Scientist: The target is the UPF0225 protein G7063_14840. Its site spans helices, strands and loops, mixing aromatic and acidic residues.

Target sequence: MPTTCPCGSGSPLGTCCLPILHGERPAATATELMRSRYTAYVRHDAQHVWRTWHPRTRPAELDLDDGPAWSGLTIHGATGGGPDDETGTVTFTATWDGPDGGGRMHETSRFARRAGRWFYVDGDVDEA

Starting minibinder, 63 residues: QNITKDEAVRILLKRYPRARILRVEIKPDKKDPDGGNVAVVFYLFPGMYLVAYIRERDRALRQ

Colleague: Every structure and binding effect here is computed rather than measured. Each mutant is compared with the template, the best design so far.

Scientist: The binder's loop residue Lys31 grazes target Asp63. Does Lys31→Arg retain less affinity than the template?

Colleague: Yes, it is predicted to retain less. No reliable bound arrangement emerges, and so faint a contact doesn't explain why.

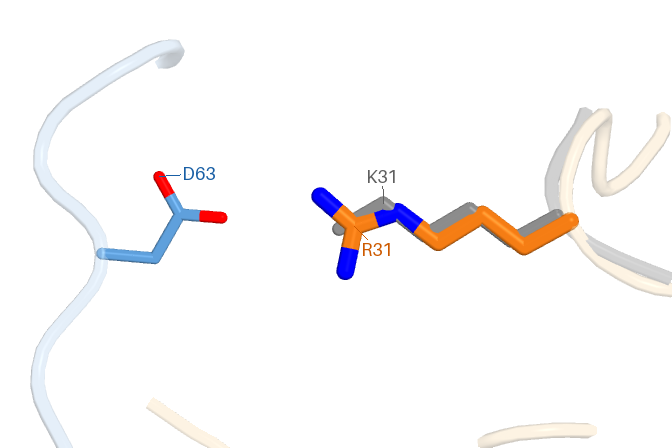
Lys31→Arg overlaid on the template's pose near target Asp63, with the old side chain gray, the new orange and target residues blue. These views use one predicted model apiece and draw its polar contacts as dashes; the text follows the consensus of the predictions, so the two can differ.

Scientist: Arg20, on binder strand 1, just reaches target Glu127. Will the target be bound less tightly after Arg20→Gly?

Colleague: Yes, less tightly in the prediction, with the placement uncertain. Losing a positive charge near glutamate may contribute.

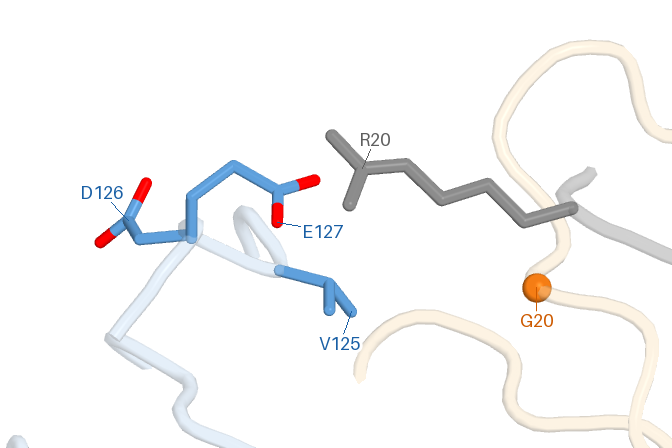
Arg20→Gly beside target Val125, Asp126 and Glu127.

Scientist: On strand 2, Leu44 rests on target Trp96, and Phe45 brushes target Met105, Glu107 and Val125. Would Leu44→Ile with Phe45→Asn change binding?

Colleague: Yes, predicted binding is far stronger, and this becomes the template. Ile44 meets target Trp96 and Val125, Asn45 keeps the light contacts, and binder Arg23 reaches target Pro99. Branched isoleucine may fit this nonpolar patch better, but neither edit is tested alone.

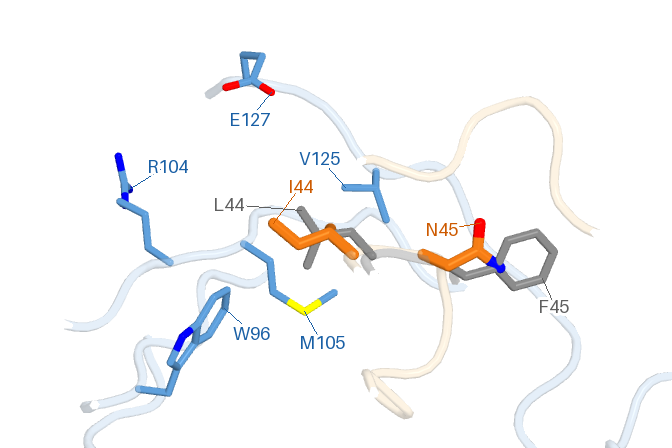
Leu44→Ile and Phe45→Asn with target Trp96, Met105 and Val125.

Scientist: Leu50, on strand 3, lies against target Trp70, Trp96 and Met105. Arg62, on strand 4, forms a salt bridge with target Asp63. Does Leu50→Phe with Arg62→Tyr bind more tightly?

Colleague: No, less tightly, as modelled. Neither new residue holds a consistent contact. Binder Arg18 gains a salt bridge to target Asp124, apparently too little to offset the lost packing and charge pairing.

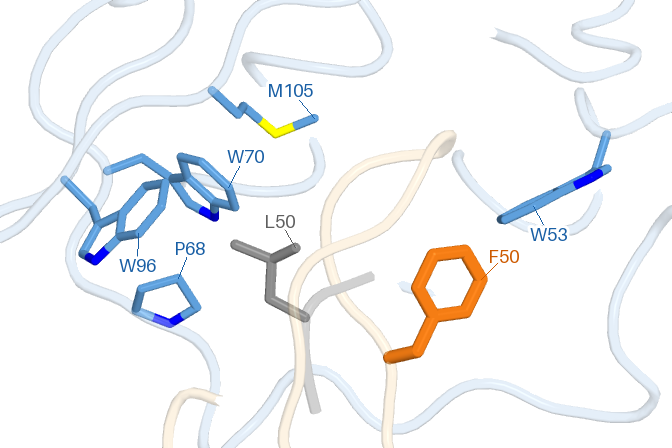
Leu50→Phe among target Trp70, Trp96 and Met105.

Scientist: Met48, on strand 3, nestles among target Tyr38, Tyr41, Trp70, Phe92 and Met105, sharing Trp70 and Met105 with binder Leu50. How does Met48→Trp with Leu50→Trp compare?

Colleague: It is predicted to underperform the template by far, with no dependable pose. Two bulky rings may overcrowd this aromatic pocket.

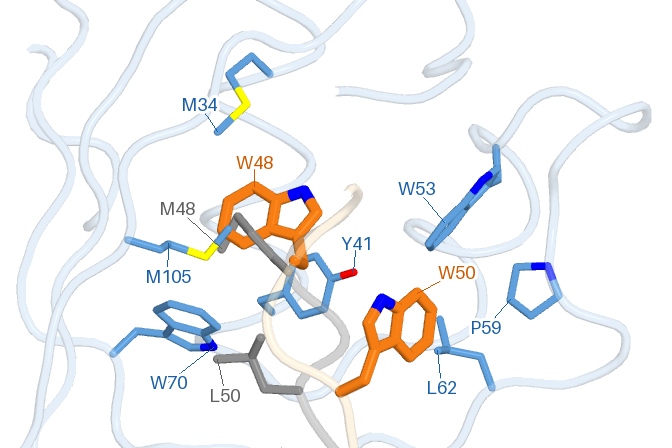
Met48→Trp and Leu50→Trp near target Tyr41, Trp70 and Met105.

Scientist: In this template, binder Arg20 forms a salt bridge with target Glu127. Does Arg20→Phe retain less affinity?

Colleague: Yes, much less is predicted, and the docking is unresolved. Phenylalanine, like glycine, cannot pair with glutamate, which suggests the charge matters.

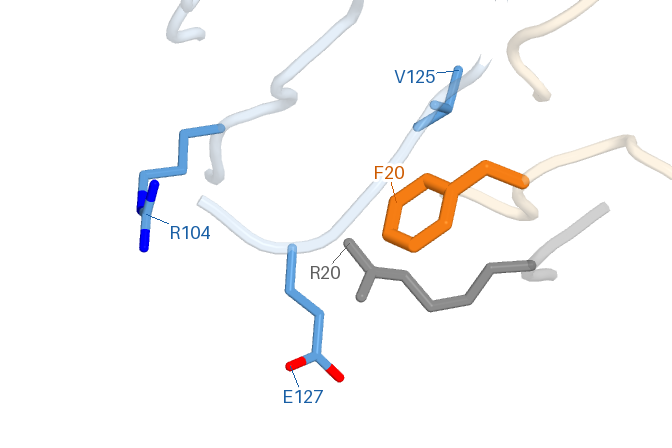
Arg20→Phe beside target Arg104, Val125 and Glu127.

Scientist: Met48 occupies the aromatic pocket, while Tyr53, also on strand 3, leans on target Asp63 and Asp66, hydrogen bonding to the latter. Will binding be looser after Met48→Val with Tyr53→Lys?

Colleague: Yes, far looser by prediction, with no clear placement. Branched valine may fit poorly, or lysine may be a poor substitute for the ring despite its complementary charge.

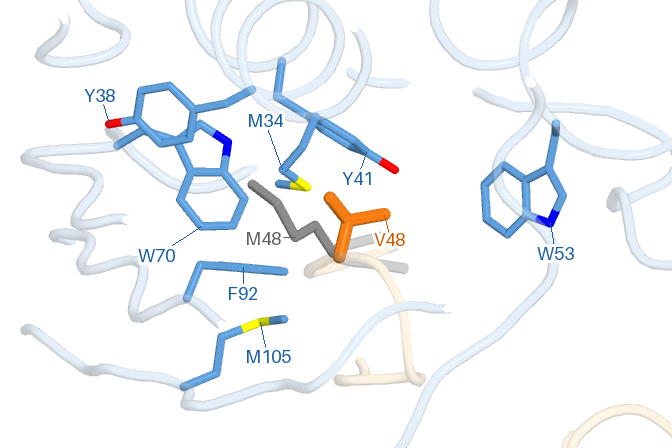
Met48→Val among target Tyr38, Tyr41, Trp70 and Phe92.

Scientist: Would Leu50→Glu with Arg62→Lys, at the contacts with the target's tryptophans and Asp63 respectively, make any difference?

Colleague: Yes, computed binding is much weaker, and the pose is doubtful. Burying a carboxylate against nonpolar rings is probably costly, though the shorter lysine may contribute.

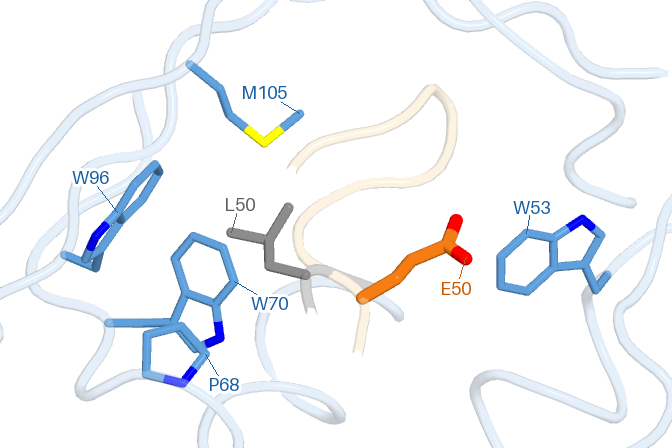
Leu50→Glu near target Trp70, Trp96 and Met105.

Scientist: Does Met48→Arg alone, in the aromatic pocket, bind more tightly than the template?

Colleague: No, it is expected to bind far less tightly. No convincing complex appears, perhaps because the pocket accommodates a long, charged side chain poorly.

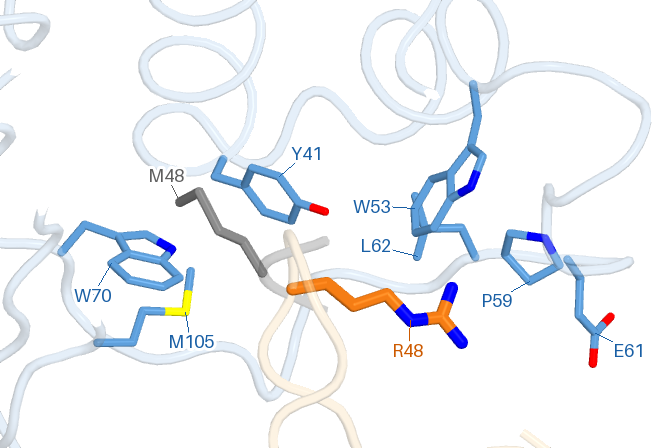
Met48→Arg with target Tyr41, Trp53 and Trp70.

Scientist: How does Tyr53→Met fare, replacing the ring that contacts target Asp63 and Asp66?

Colleague: It probably falls far short of the template in predicted binding, and its position is uncertain. Methionine lacks both ring and hydroxyl, so either could be what matters.

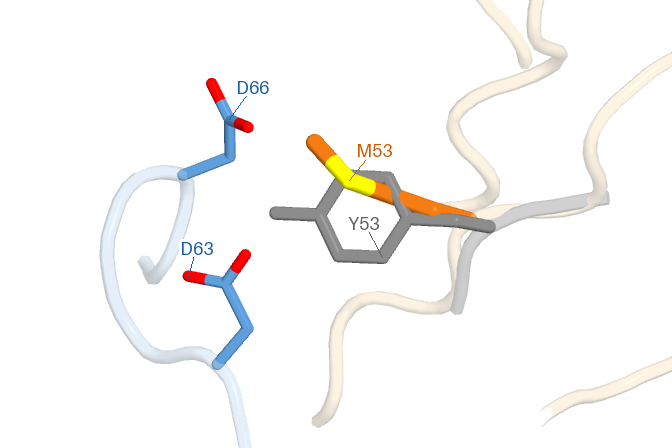
Tyr53→Met overlaid on the template's pose beside target Asp63 and Asp66.

Scientist: Take Met48→Pro in the pocket, with Arg62→Asn at the bridge to target Asp63. Does this mutant retain less affinity?

Colleague: Yes, far less as computed, without a trustworthy pose. Proline may distort the strand, and asparagine removes the charge, but their effects can't be separated.

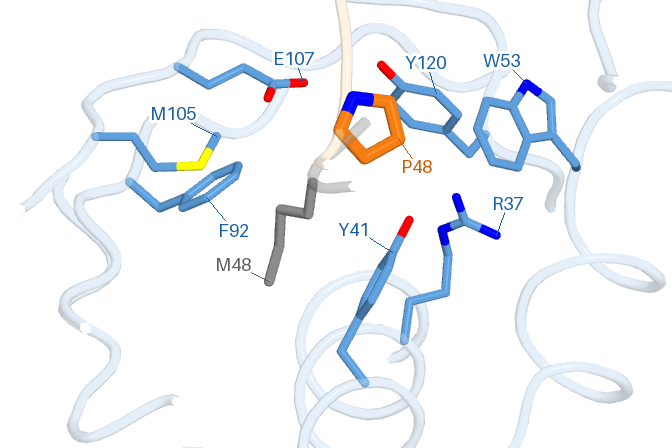
Met48→Pro near target Tyr41, Phe92, Met105 and Glu107.

Scientist: Phe42, on strand 2, sits against target Asp66. Will the target be held less tightly after Phe42→Leu?

Colleague: Yes, much less tightly in the model. Leu42 makes no lasting contact, and binder Arg23 leaves target Pro99. The flat ring may provide support that leucine cannot.

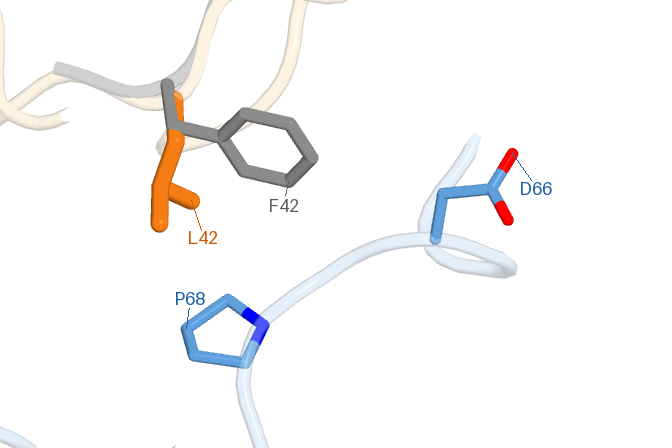
Phe42→Leu beside target Asp66 and Pro68.

Scientist: Lys27, on strand 1, forms a salt bridge with target Asp66, while Ala60, on strand 4, has no regular target partner. Would Lys27→Arg with Ala60→Leu alter binding?

Colleague: Yes, it is predicted to strengthen, and both edits enter the template. Arg27 keeps the bridge, Leu60 still lacks a partner, and binder Arg23 loses target Pro99. Arginine may pair better with the carboxylate, or leucine may stabilize its strand; the contacts don't settle it.

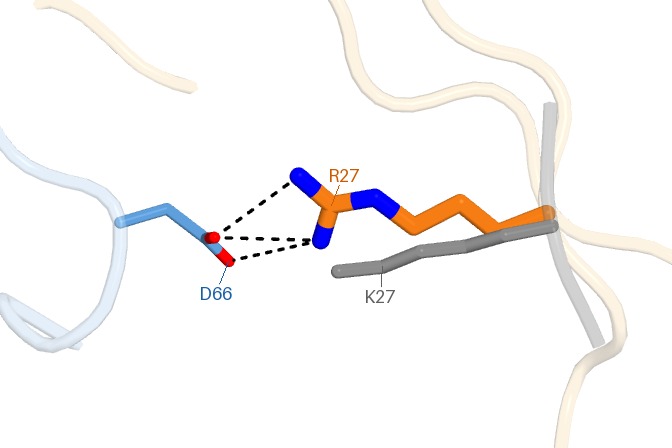
Lys27→Arg beside target Asp66.

Scientist: Met48 still contacts target Tyr38, Tyr41, Trp70, Phe92 and Met105. Does Met48→Gly bind more tightly?

Colleague: Yes, more tightly by prediction, making it the template. Gly48 only skims the target, but binder Tyr49 trades target Trp53, Leu62 and Asp63 for Pro68, Trp70 and Trp96. Having no side chain may permit a rearrangement that the other replacements hinder.

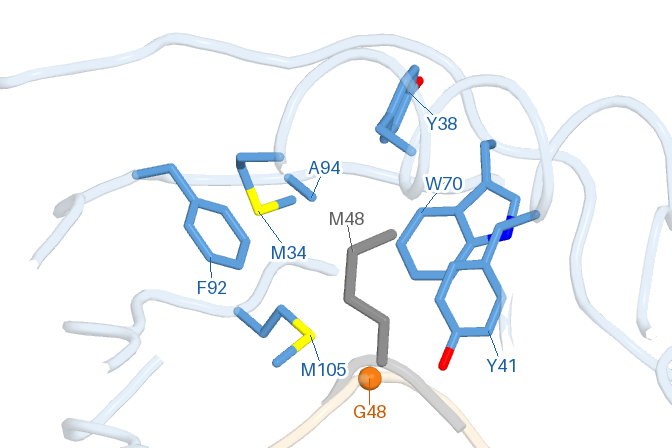
Met48→Gly among target Tyr38, Tyr41, Trp70, Phe92 and Met105.

Scientist: Binder Arg27 bridges to target Asp66, which binder Phe42 now only grazes. How does Arg27→Met with Phe42→Arg compare?

Colleague: It is expected to underperform by a wide margin. Arg42 takes over the bridge and Met27 disengages, while binder Tyr49 loses target Trp70 and Trp96, and binder Leu50 loses target Tyr41. Moving the charge may cost more packing than new contacts elsewhere repay.

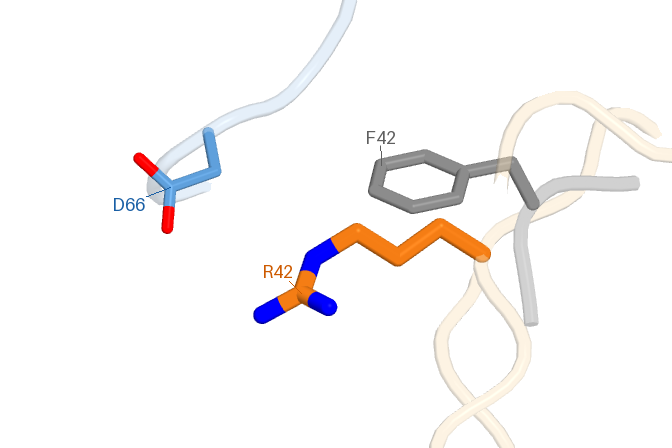
Phe42→Arg beside target Asp66.

Scientist: Binder Arg62 now rests against target Glu61. Does Arg62→His retain less affinity?

Colleague: No, predicted affinity is about the same, and the template stays. His62 hydrogen bonds to target Glu61, plausibly an even exchange.

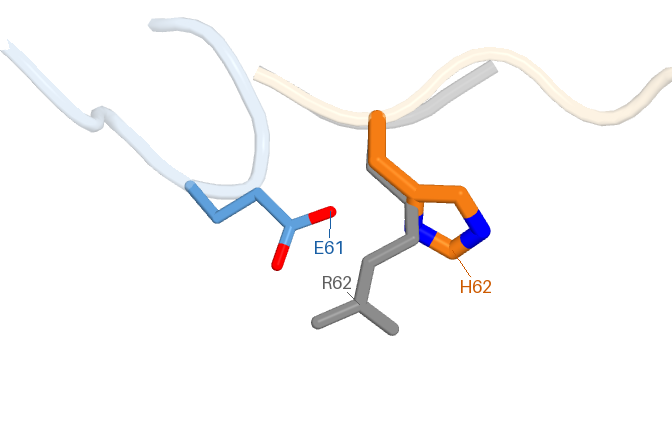
Arg62→His beside target Glu61.

Scientist: Val51, on strand 3, touches target Asp66. The terminal Gln63 lies against target Pro59 and shares a backbone hydrogen bond with target Asp63. Will binding be looser after Val51→His with Gln63→Lys?

Colleague: Yes, far looser as modelled. The binder shifts, with His51 on target Asp63 and Lys63 keeping only target Pro59. Despite new contacts, binder Arg27, Gly47 and Tyr49 lose their respective links to target Asp66, Glu107 and Trp70, which probably accounts for the drop.

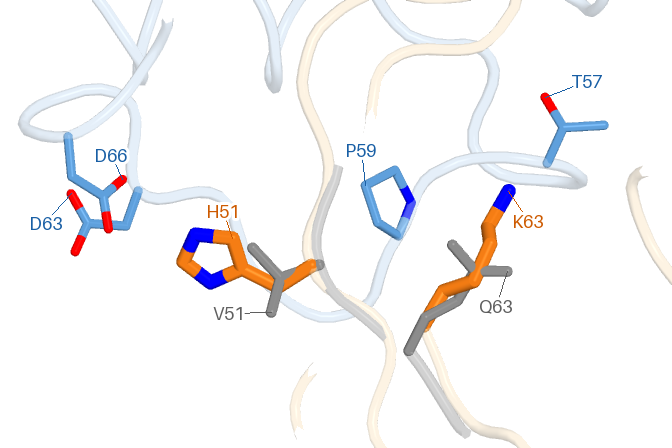
Val51→His and Gln63→Lys near target Pro59, Asp63 and Asp66, with the template overlaid on the new pose.

Scientist: Which design ranks best overall?

Colleague: The one carrying Lys27→Arg, Leu44→Ile, Phe45→Asn, Met48→Gly and Ala60→Leu. It ranks far above the start, with a confidently predicted interface.

Its sequence: QNITKDEAVRILLKRYPRARILRVEIRPDKKDPDGGNVAVVFYINPGGYLVAYIRERDRLLRQ

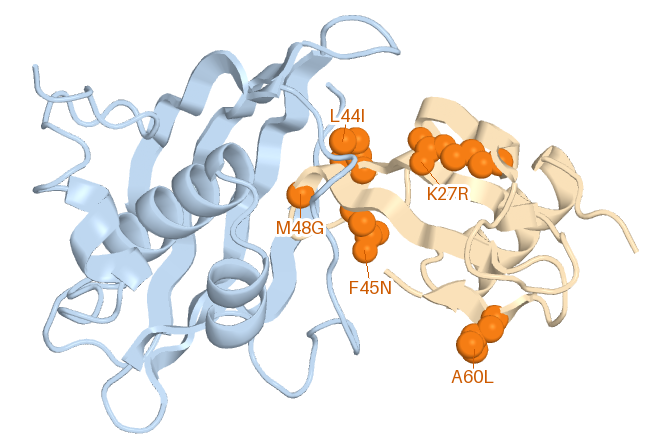
The final complex, with the target pale blue, the binder pale orange and side chains that differ from the start as orange spheres.

Scientist: What does this target want from a binder?

Colleague: The predictions favor nonpolar and aromatic packing: binder Ile44 on target Trp96 and Met105, Pro46 on target Val125, Tyr49 on target Trp70 and Trp96, and Leu50 on target Tyr41. Binder Gly47 offers backbone hydrogen bonds to target Tyr41, Glu107 and Tyr120, and glycine is favored beside it at 48.

Around target Asp66, they favor binder Arg27 for charge, Tyr53 for hydrogen bonding and Val51 for packing. Binder Arg18 pairs with target Asp122, Gln63 bonds to the target's backbone, and position 62 accepts arginine or histidine.

They disfavor replacing binder Arg20, Lys31, Phe42 or Tyr53 as tried, and putting arginine at 48. On evidence from paired edits only, they also disfavor bulky, branched or rigid residues at 48, aromatic or acidic ones at 50, and moving the positive charge from 27 to 42.